# A nanobody against LYR motif-containing protein 2

The target is LYR motif-containing protein 2 from bdelloid rotifers, or possibly one domain of it. Its site is a largely helical surface where aromatic and aliphatic side chains lie among acidic ones. The binder is a 112-residue nanobody.

Target sequence: MNQLSLKHFIVRSQVVALYRDIMRTLLKIDDQDYRKEMREWARTEFNRCRKLTDLGEIRTQVALGRRHLNELKLTMQMAS

Starting nanobody: EVQLVESGGGLVQAGGSLRLSCVASGITSKLALMAWYRQPPGNERDWVATILFEFKRYADSVKGRFTVSRDNAKNTLYLQMNSLEPEDTATYYCWDYIRKIWGQGTLVTVSS

Predicted starting complex, target first:
């Protein structure tokens, strides 16, 4: 695997892991209709991110998603 | 204490537009996961739209006519309603999924 292909693999793996973590956090909310909508949303966003080819854009999505995950966790902690 | 207060409802003719606001008070973190619901007279509450960060989802009955948005600096959730129909008549509520609080509602009446 060349260096460029490895970088793309690593960054795409980070996006996948990030969306999994966001979904795990959101599924803690106990509402069945909500859970169904969130699974559909995650499938859509996961597929969109898989189609990204620009390394810079993928890295931007990772950074944005990480900020969103931190904000979500903080909001849920403060609501409890 | 966290509270959600809707405003912007009123009487409007079919084909018209309204913009609803939902102002959150007592909040020290962002409005990450919010929704609009509506309750037509004599019926159950129906889901209208959900916003998660910048991602938006809509009920089929309002797609293309309604737009949900959020201004984090003002802790305000918006619902822009265009091409209103009499079937859109309802009390509209904002809902915070994380904090599990409802707003008090704002009445929208669409006349033919």
């Amino acid at each position: 695997m060349n260096q460029l292909s490895l970088k793309h693999f690593i960054v795409r793996s980070q996006v996948v892991a990030l969306y999994r973590d966001i979904m795990r956090t959101l599924l803690k909310i106990d509402d069945q209709d909500y859970r169904k909508e969130m699974r559909e949303w995650a499938r859509t966003e996961f597929n969109r991110c898989r189609k990204l080819t620009d390394l810079g854009e993928i890295r931007t999505q990772v950074a944005l998603g990480r900020r969103h995950l931190n904000e979500l966790k903080l909001t849920m902690q403060m609501a409890s | 204490e966290v509270q959600l207060v809707e405003s912007g409802g009123g009487l409007v003719q079919a084909g018209g537009s309204l913009r609803l606001s939902c102002v959150a008070s007592g909040i020290t973190s962002k409005l990450a996961l919010m929704a609009w619901y509506r309750q037509p007279p004599g019926n159950e509450r129906d889901w209208v739209a959900t916003i998660l960060f910048e991602f938006k989802r809509y009920a089929d009955s309002v797609k293309g006519r309604f737009t949900v948005s959020r201004d984090n600096a003002k802790n305000t959730l918006y619902l822009q309603m265009n091409s209103l129909e009499p079937e859109d008549t309802a009390t509209y509520y904002c809902w915070d999924y994380i904090r599990k609080i409802w707003g008090q509602g704002t009445l929208v009446t669409v006349s033919s």

Numbering runs sequentially along each chain and follows no antibody scheme. All structures and binding outcomes here are predicted, and none is measured.

## The starting loops and the aromatic patch

The first design is L33F+R57T+I98V, and computed binding goes down sharply. In the starting nanobody, L33 in CDR1 lies against target Y34, R57 in CDR2 forms a salt bridge with target E37, and I98 in CDR3 rests on target L72, T75 and M76. The variant has no reliable pose, so added bulk, lost charge and a shortened side chain cannot be weighed separately.

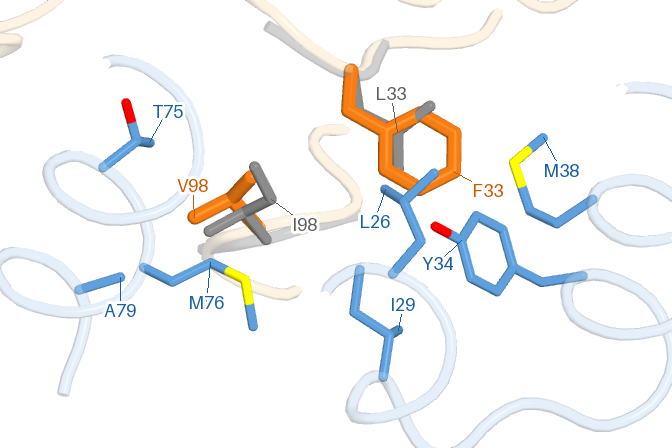
I98V and L33F are laid onto the earlier pose near target Y34, M38, T75 and M76, with old side chains gray, new ones orange and target residues blue. In every panel, a dashed line is a polar contact in that particular model; the discussion ignores those that don't recur across predictions.

With L33N+L52Y, computed binding also falls far below the start. The binder's leucines, in CDR1 and CDR2, cover target Y34 and W41 respectively. A polar amide and a bulky phenol may suit those rings less well, but there is no trustworthy placement to confirm it.

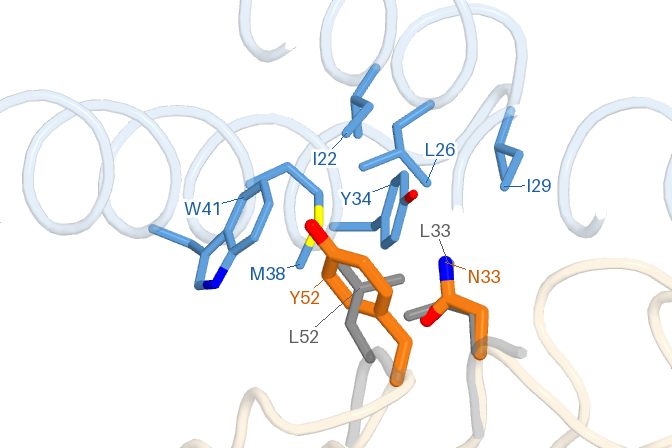
L52Y and L33N are overlaid on the earlier pose beside target Y34, M38 and W41.

L52V+Y97L brings another large drop in computed binding. Valine shortens the side chain facing target W41, and leucine replaces the CDR3 ring that leans on target Y34. Both remain hydrophobic, which suggests that shape matters too, although the new contacts are unresolved.

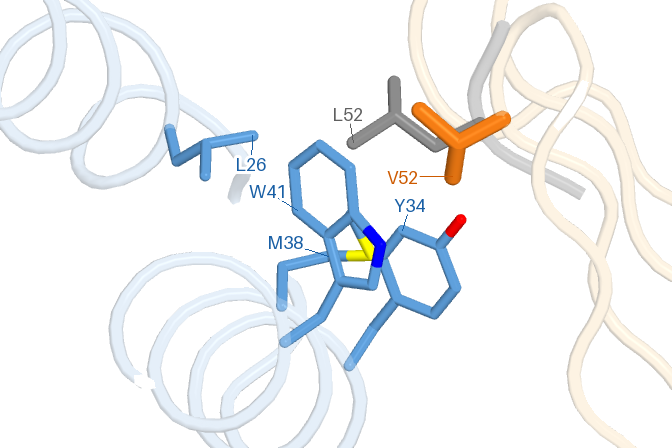
L52V is shown with target Y34, M38 and W41.

For L33M+F53L+I98V, computed binding goes down steeply. The substitutions alter the binder's packing against target Y34, remove its CDR2 ring from target H68, and trim its contact with the helix bearing target T75. No dependable pose emerges to single out a cause.

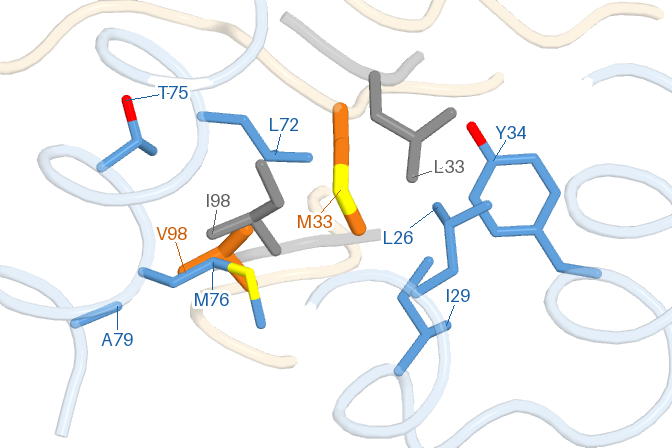
I98V and L33M appear near target Y34, L72, T75 and M76.

## Around target Y34, E37 and L72

A32L+F55S+Y97R raises computed binding over the start. In CDR1, A32 only grazes target L72, whereas leucine reaches target E71, L72 and T75. R97 keeps the tyrosine's contact with target Y34 and adds a salt bridge to target E37. These gains plausibly outweigh the losses: S55 in CDR2 gives up most of the phenylalanine's packing on target W41 and E45, and binder I98 leaves target L72. All three substitutions carry forward in the best design so far.

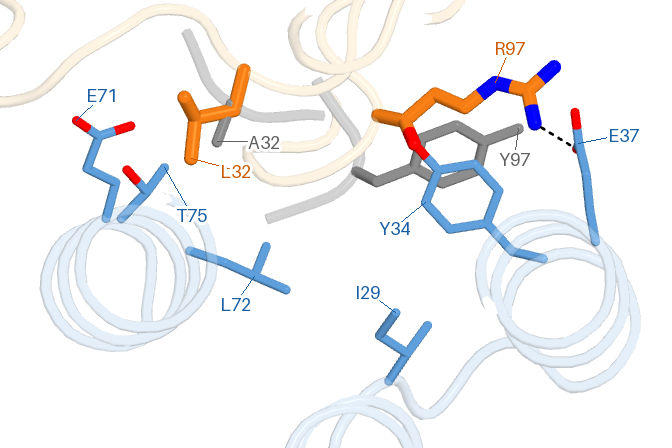
Y97R and A32L are shown with target Y34, E37, E71, L72 and T75.

Computed binding goes down heavily with L33K+R97P. Lysine puts a charge where the binder's leucine meets target Y34, while proline cannot pair with target E37 and restricts the CDR3 backbone. Either could be responsible, as the complex is too uncertain to read.

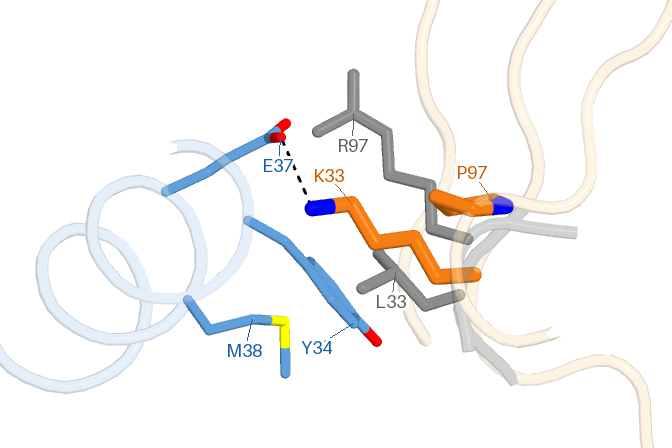
L33K and R97P are drawn beside target Y34, E37 and M38.

F53Y+S55F+R57S, all in CDR2, lowers computed binding by a wide margin. In the best design so far, F53 sits against target W41 and H68, S55 only brushes target W41, and R57 has no lasting partner. The variant yields no credible pose. Since the starting nanobody accommodates F55, the added hydroxyl at binder position 53 is a reasonable suspect, though unproven.

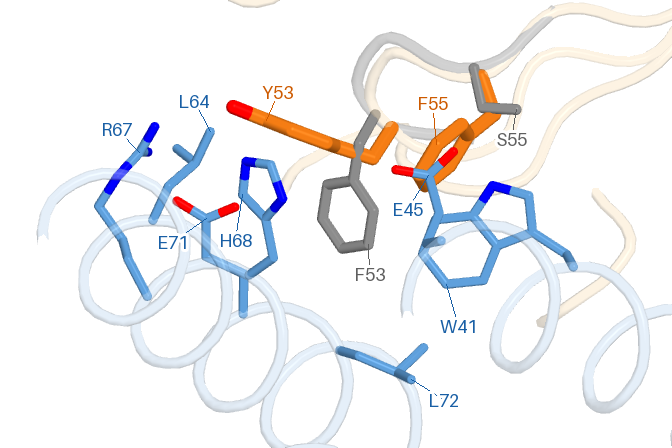
F53Y and S55F are laid onto the earlier pose among target W41, E45, H68 and L72.

With L33M+I98A, computed binding goes up. The binder's L33 touches only target Y34, while the longer, flexible methionine also reaches target E37 and M38. A98 trades the isoleucine's contact with target T75 for one with target Y34. Elsewhere, binder F53 gains target L72 and R97 gains a salt bridge to target D31, although L32 loses target E71. The loops may be settling into a closer fit. L33M also belongs to an earlier losing combination, so its value appears to depend on its partners. This pair joins the best design so far.

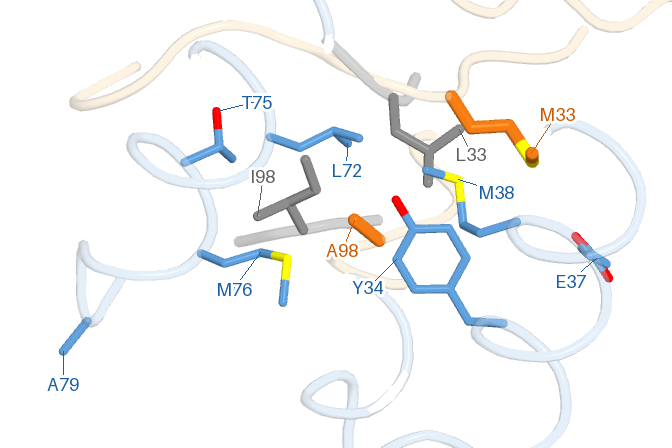
L33M and I98A are shown with target Y34, E37, M38 and T75.

L32I+R97K leaves computed binding about level. Isoleucine keeps the leucine's contacts with target L72 and T75 and adds target E71. Lysine retains target Y34 and the salt bridge to target E37, but not the one to target D31. Binder S29 and K100 pick up packing on target L74 and D31 respectively, while F53 loses target L72. The similar chemistry seems to allow an even trade, and neither substitution is kept.

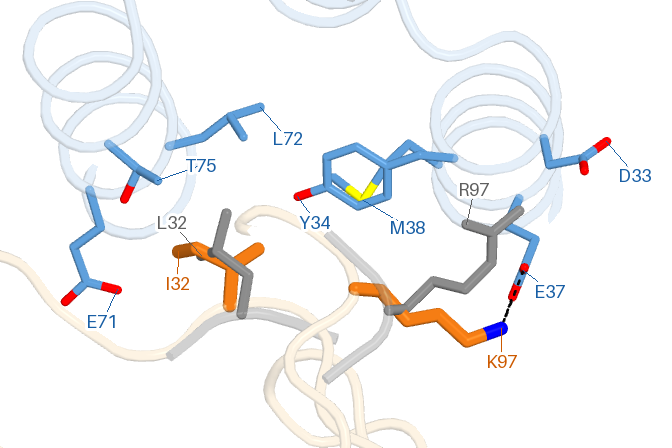
L32I and R97K appear with target Y34, E37, E71, L72 and T75.

## Around target W41 and H68

L52M+F53Y sends computed binding far down. M52 touches target M38 and W41 just as the leucine does, but the neighboring ring changes partners. Binder F53 spans target W41, H68, E71 and L72, whereas Y53 keeps only H68 and hydrogen bonds to its backbone. Binder R97 also loses target D31. New contacts from binder S55 and R57, including an R57 salt bridge to target E40, apparently fail to compensate for the lost packing.

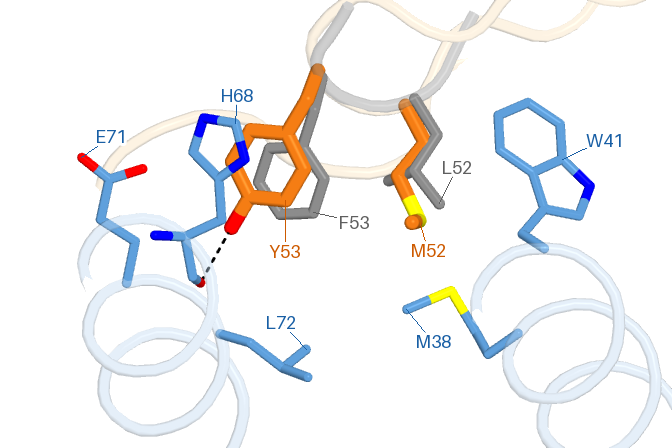
F53Y and L52M are drawn with target M38, W41, H68, E71 and L72.

Computed binding drops steeply for L32S+F53L+R97S. All three side chains shrink, giving the binder less surface to offer target L72 and T75, no ring between target W41 and H68, and no charge at position 97 for target D31 and E37. Without a reliable pose, the loss cannot be divided among them.

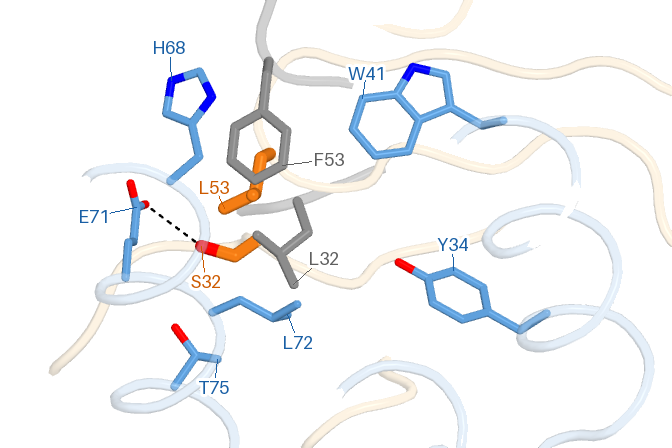
F53L and L32S are shown near target W41, H68, L72 and T75.

S55Y+R97M makes no real difference to computed binding. Tyrosine turns the serine's glancing contact into packing on target W41 and T44. Methionine lies against target Y34 and E37 but forfeits the arginine's salt bridges, and binder F53 loses target L72. The added packing may offset these losses, so a charge at binder position 97 seems dispensable in this setting. The best design so far is unchanged.

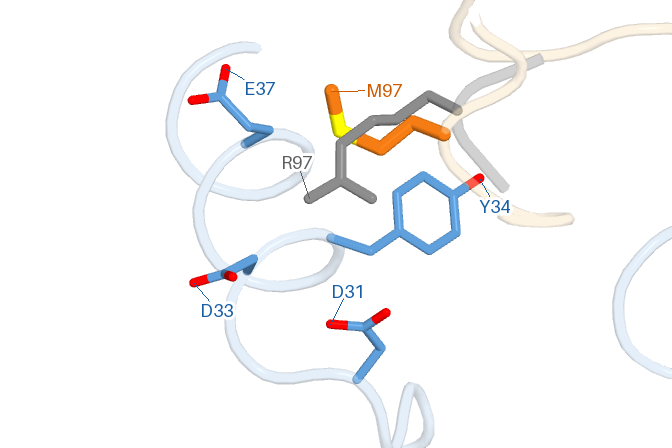
R97M is shown beside target D31, D33, Y34 and E37.

## The polar rim

With E54Q+K100N, computed binding goes down sharply. Binder E54 in CDR2 hydrogen bonds to target H68, and K100 in CDR3 forms a salt bridge with target D31. The amides could still make hydrogen bonds, but both charges are gone and the pose becomes uncertain. At least one of these charged side chains probably matters.

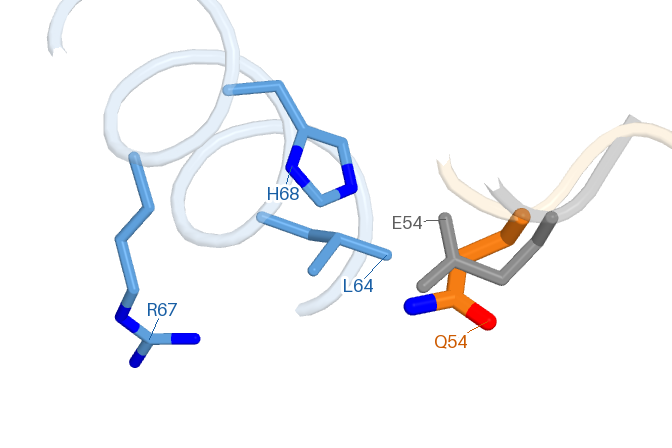
E54Q is drawn with target L64, R67 and H68.

K30R+R57W lifts computed binding. In CDR1, arginine keeps the lysine's salt bridge to target E71 and also packs against that residue. W57 replaces an arginine that lacks a stable partner and lays its broad ring on target W41. Binder S55 gains a hydrogen bond to target W41, while M33 loses target E37. Either substitution could supply the benefit, and both enter the best design so far.

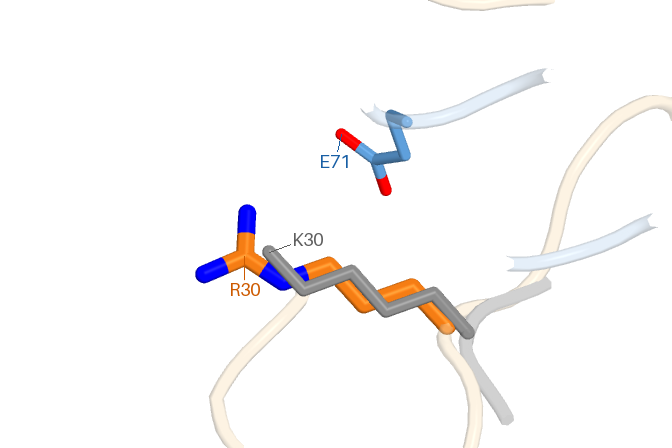
K30R is shown with target E71.

## Along the helix from target H68 to M78

M33L+F53Y produces a large fall in computed binding. The restored leucine keeps target Y34 and adds target M38, so it shows no obvious defect. Y53 holds on to target W41 and H68 and again hydrogen bonds to the H68 backbone, but loses target E71 and L72. The recurring pattern suggests that the hydroxyl draws the ring away from useful packing, though F53Y is never tested alone.

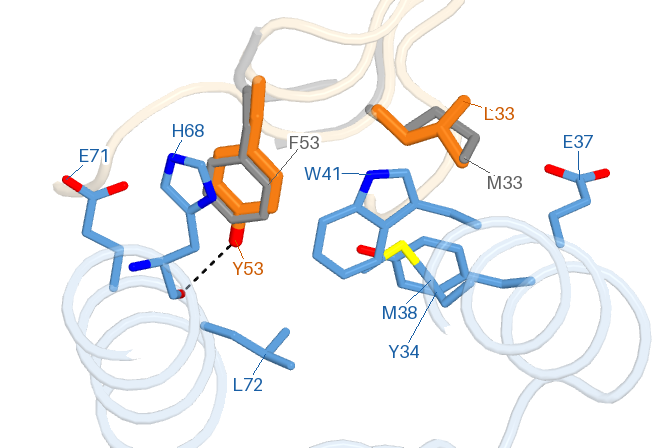
F53Y and M33L appear with target Y34, M38, W41, H68, E71 and L72.

For S29N+L32D+W57R, computed binding goes down a long way. N29 in CDR1, like the serine, only skims the target. D32 keeps target T75 but loses target L72, and brings a negative charge near target E71. R57 gives up the tryptophan's contact with target W41, and binder S55 loses its hydrogen bond there. Binder M33 regains target E37, but the lost nonpolar packing likely counts for more.

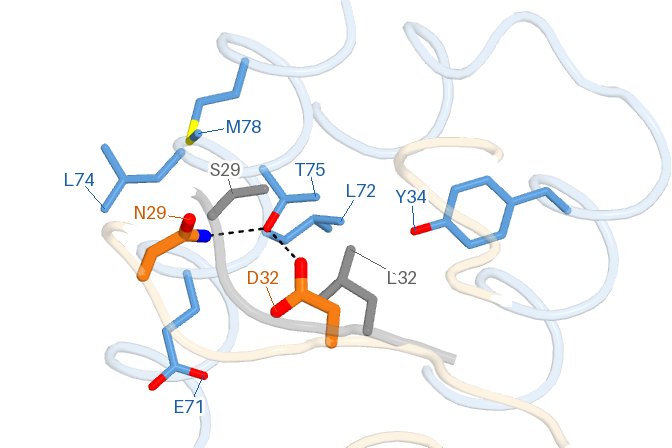
L32D and S29N are shown with target E71, L72, L74 and T75.

## What the target wants

The best design overall carries K30R+A32L+L33M+F55S+R57W+Y97R+I98A. Its computed binding is far above the start, with moderate confidence in the predicted interface.

Final nanobody: EVQLVESGGGLVQAGGSLRLSCVASGITSRLLMMAWYRQPPGNERDWVATILFESKWYADSVKGRFTVSRDNAKNTLYLQMNSLEPEDTATYYCWDRARKIWGQGTLVTVSS

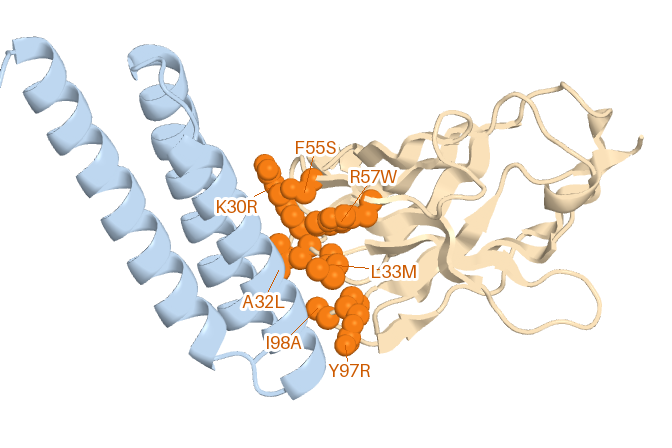
The whole final complex shows the target in pale blue, the binder in pale orange and the side chains changed from the start as orange spheres.

The predictions favor nonpolar cover for the middle of the site. Binder F53 spans target W41, H68, E71 and L72, and every design replacing it with tyrosine or leucine fares much worse. They also favor binder L52 against target M38 and W41, W57 on target W41, and leucine or isoleucine at binder position 32 against target L72 and T75. Target Y34 is best served by binder M33 together with the small A98.

Around that center, the predictions favor complementary polar groups: binder R30 for target E71, E54 for target H68, K100 for target D31, and S55 for hydrogen bonds to target W41 and E45. Binder position 97 suits a long side chain lying along target Y34 and E37. Arginine there also pairs with target D31 and E37, though lysine and methionine hold level in their combinations.

The changes to avoid, according to these predictions, are replacing binder F53 or L52, putting polar or charged residues at binder positions 32 and 33, using proline or serine at 97, and neutralizing E54 and K100 together. Because every design combines substitutions, each of these preferences is an inference from the pattern.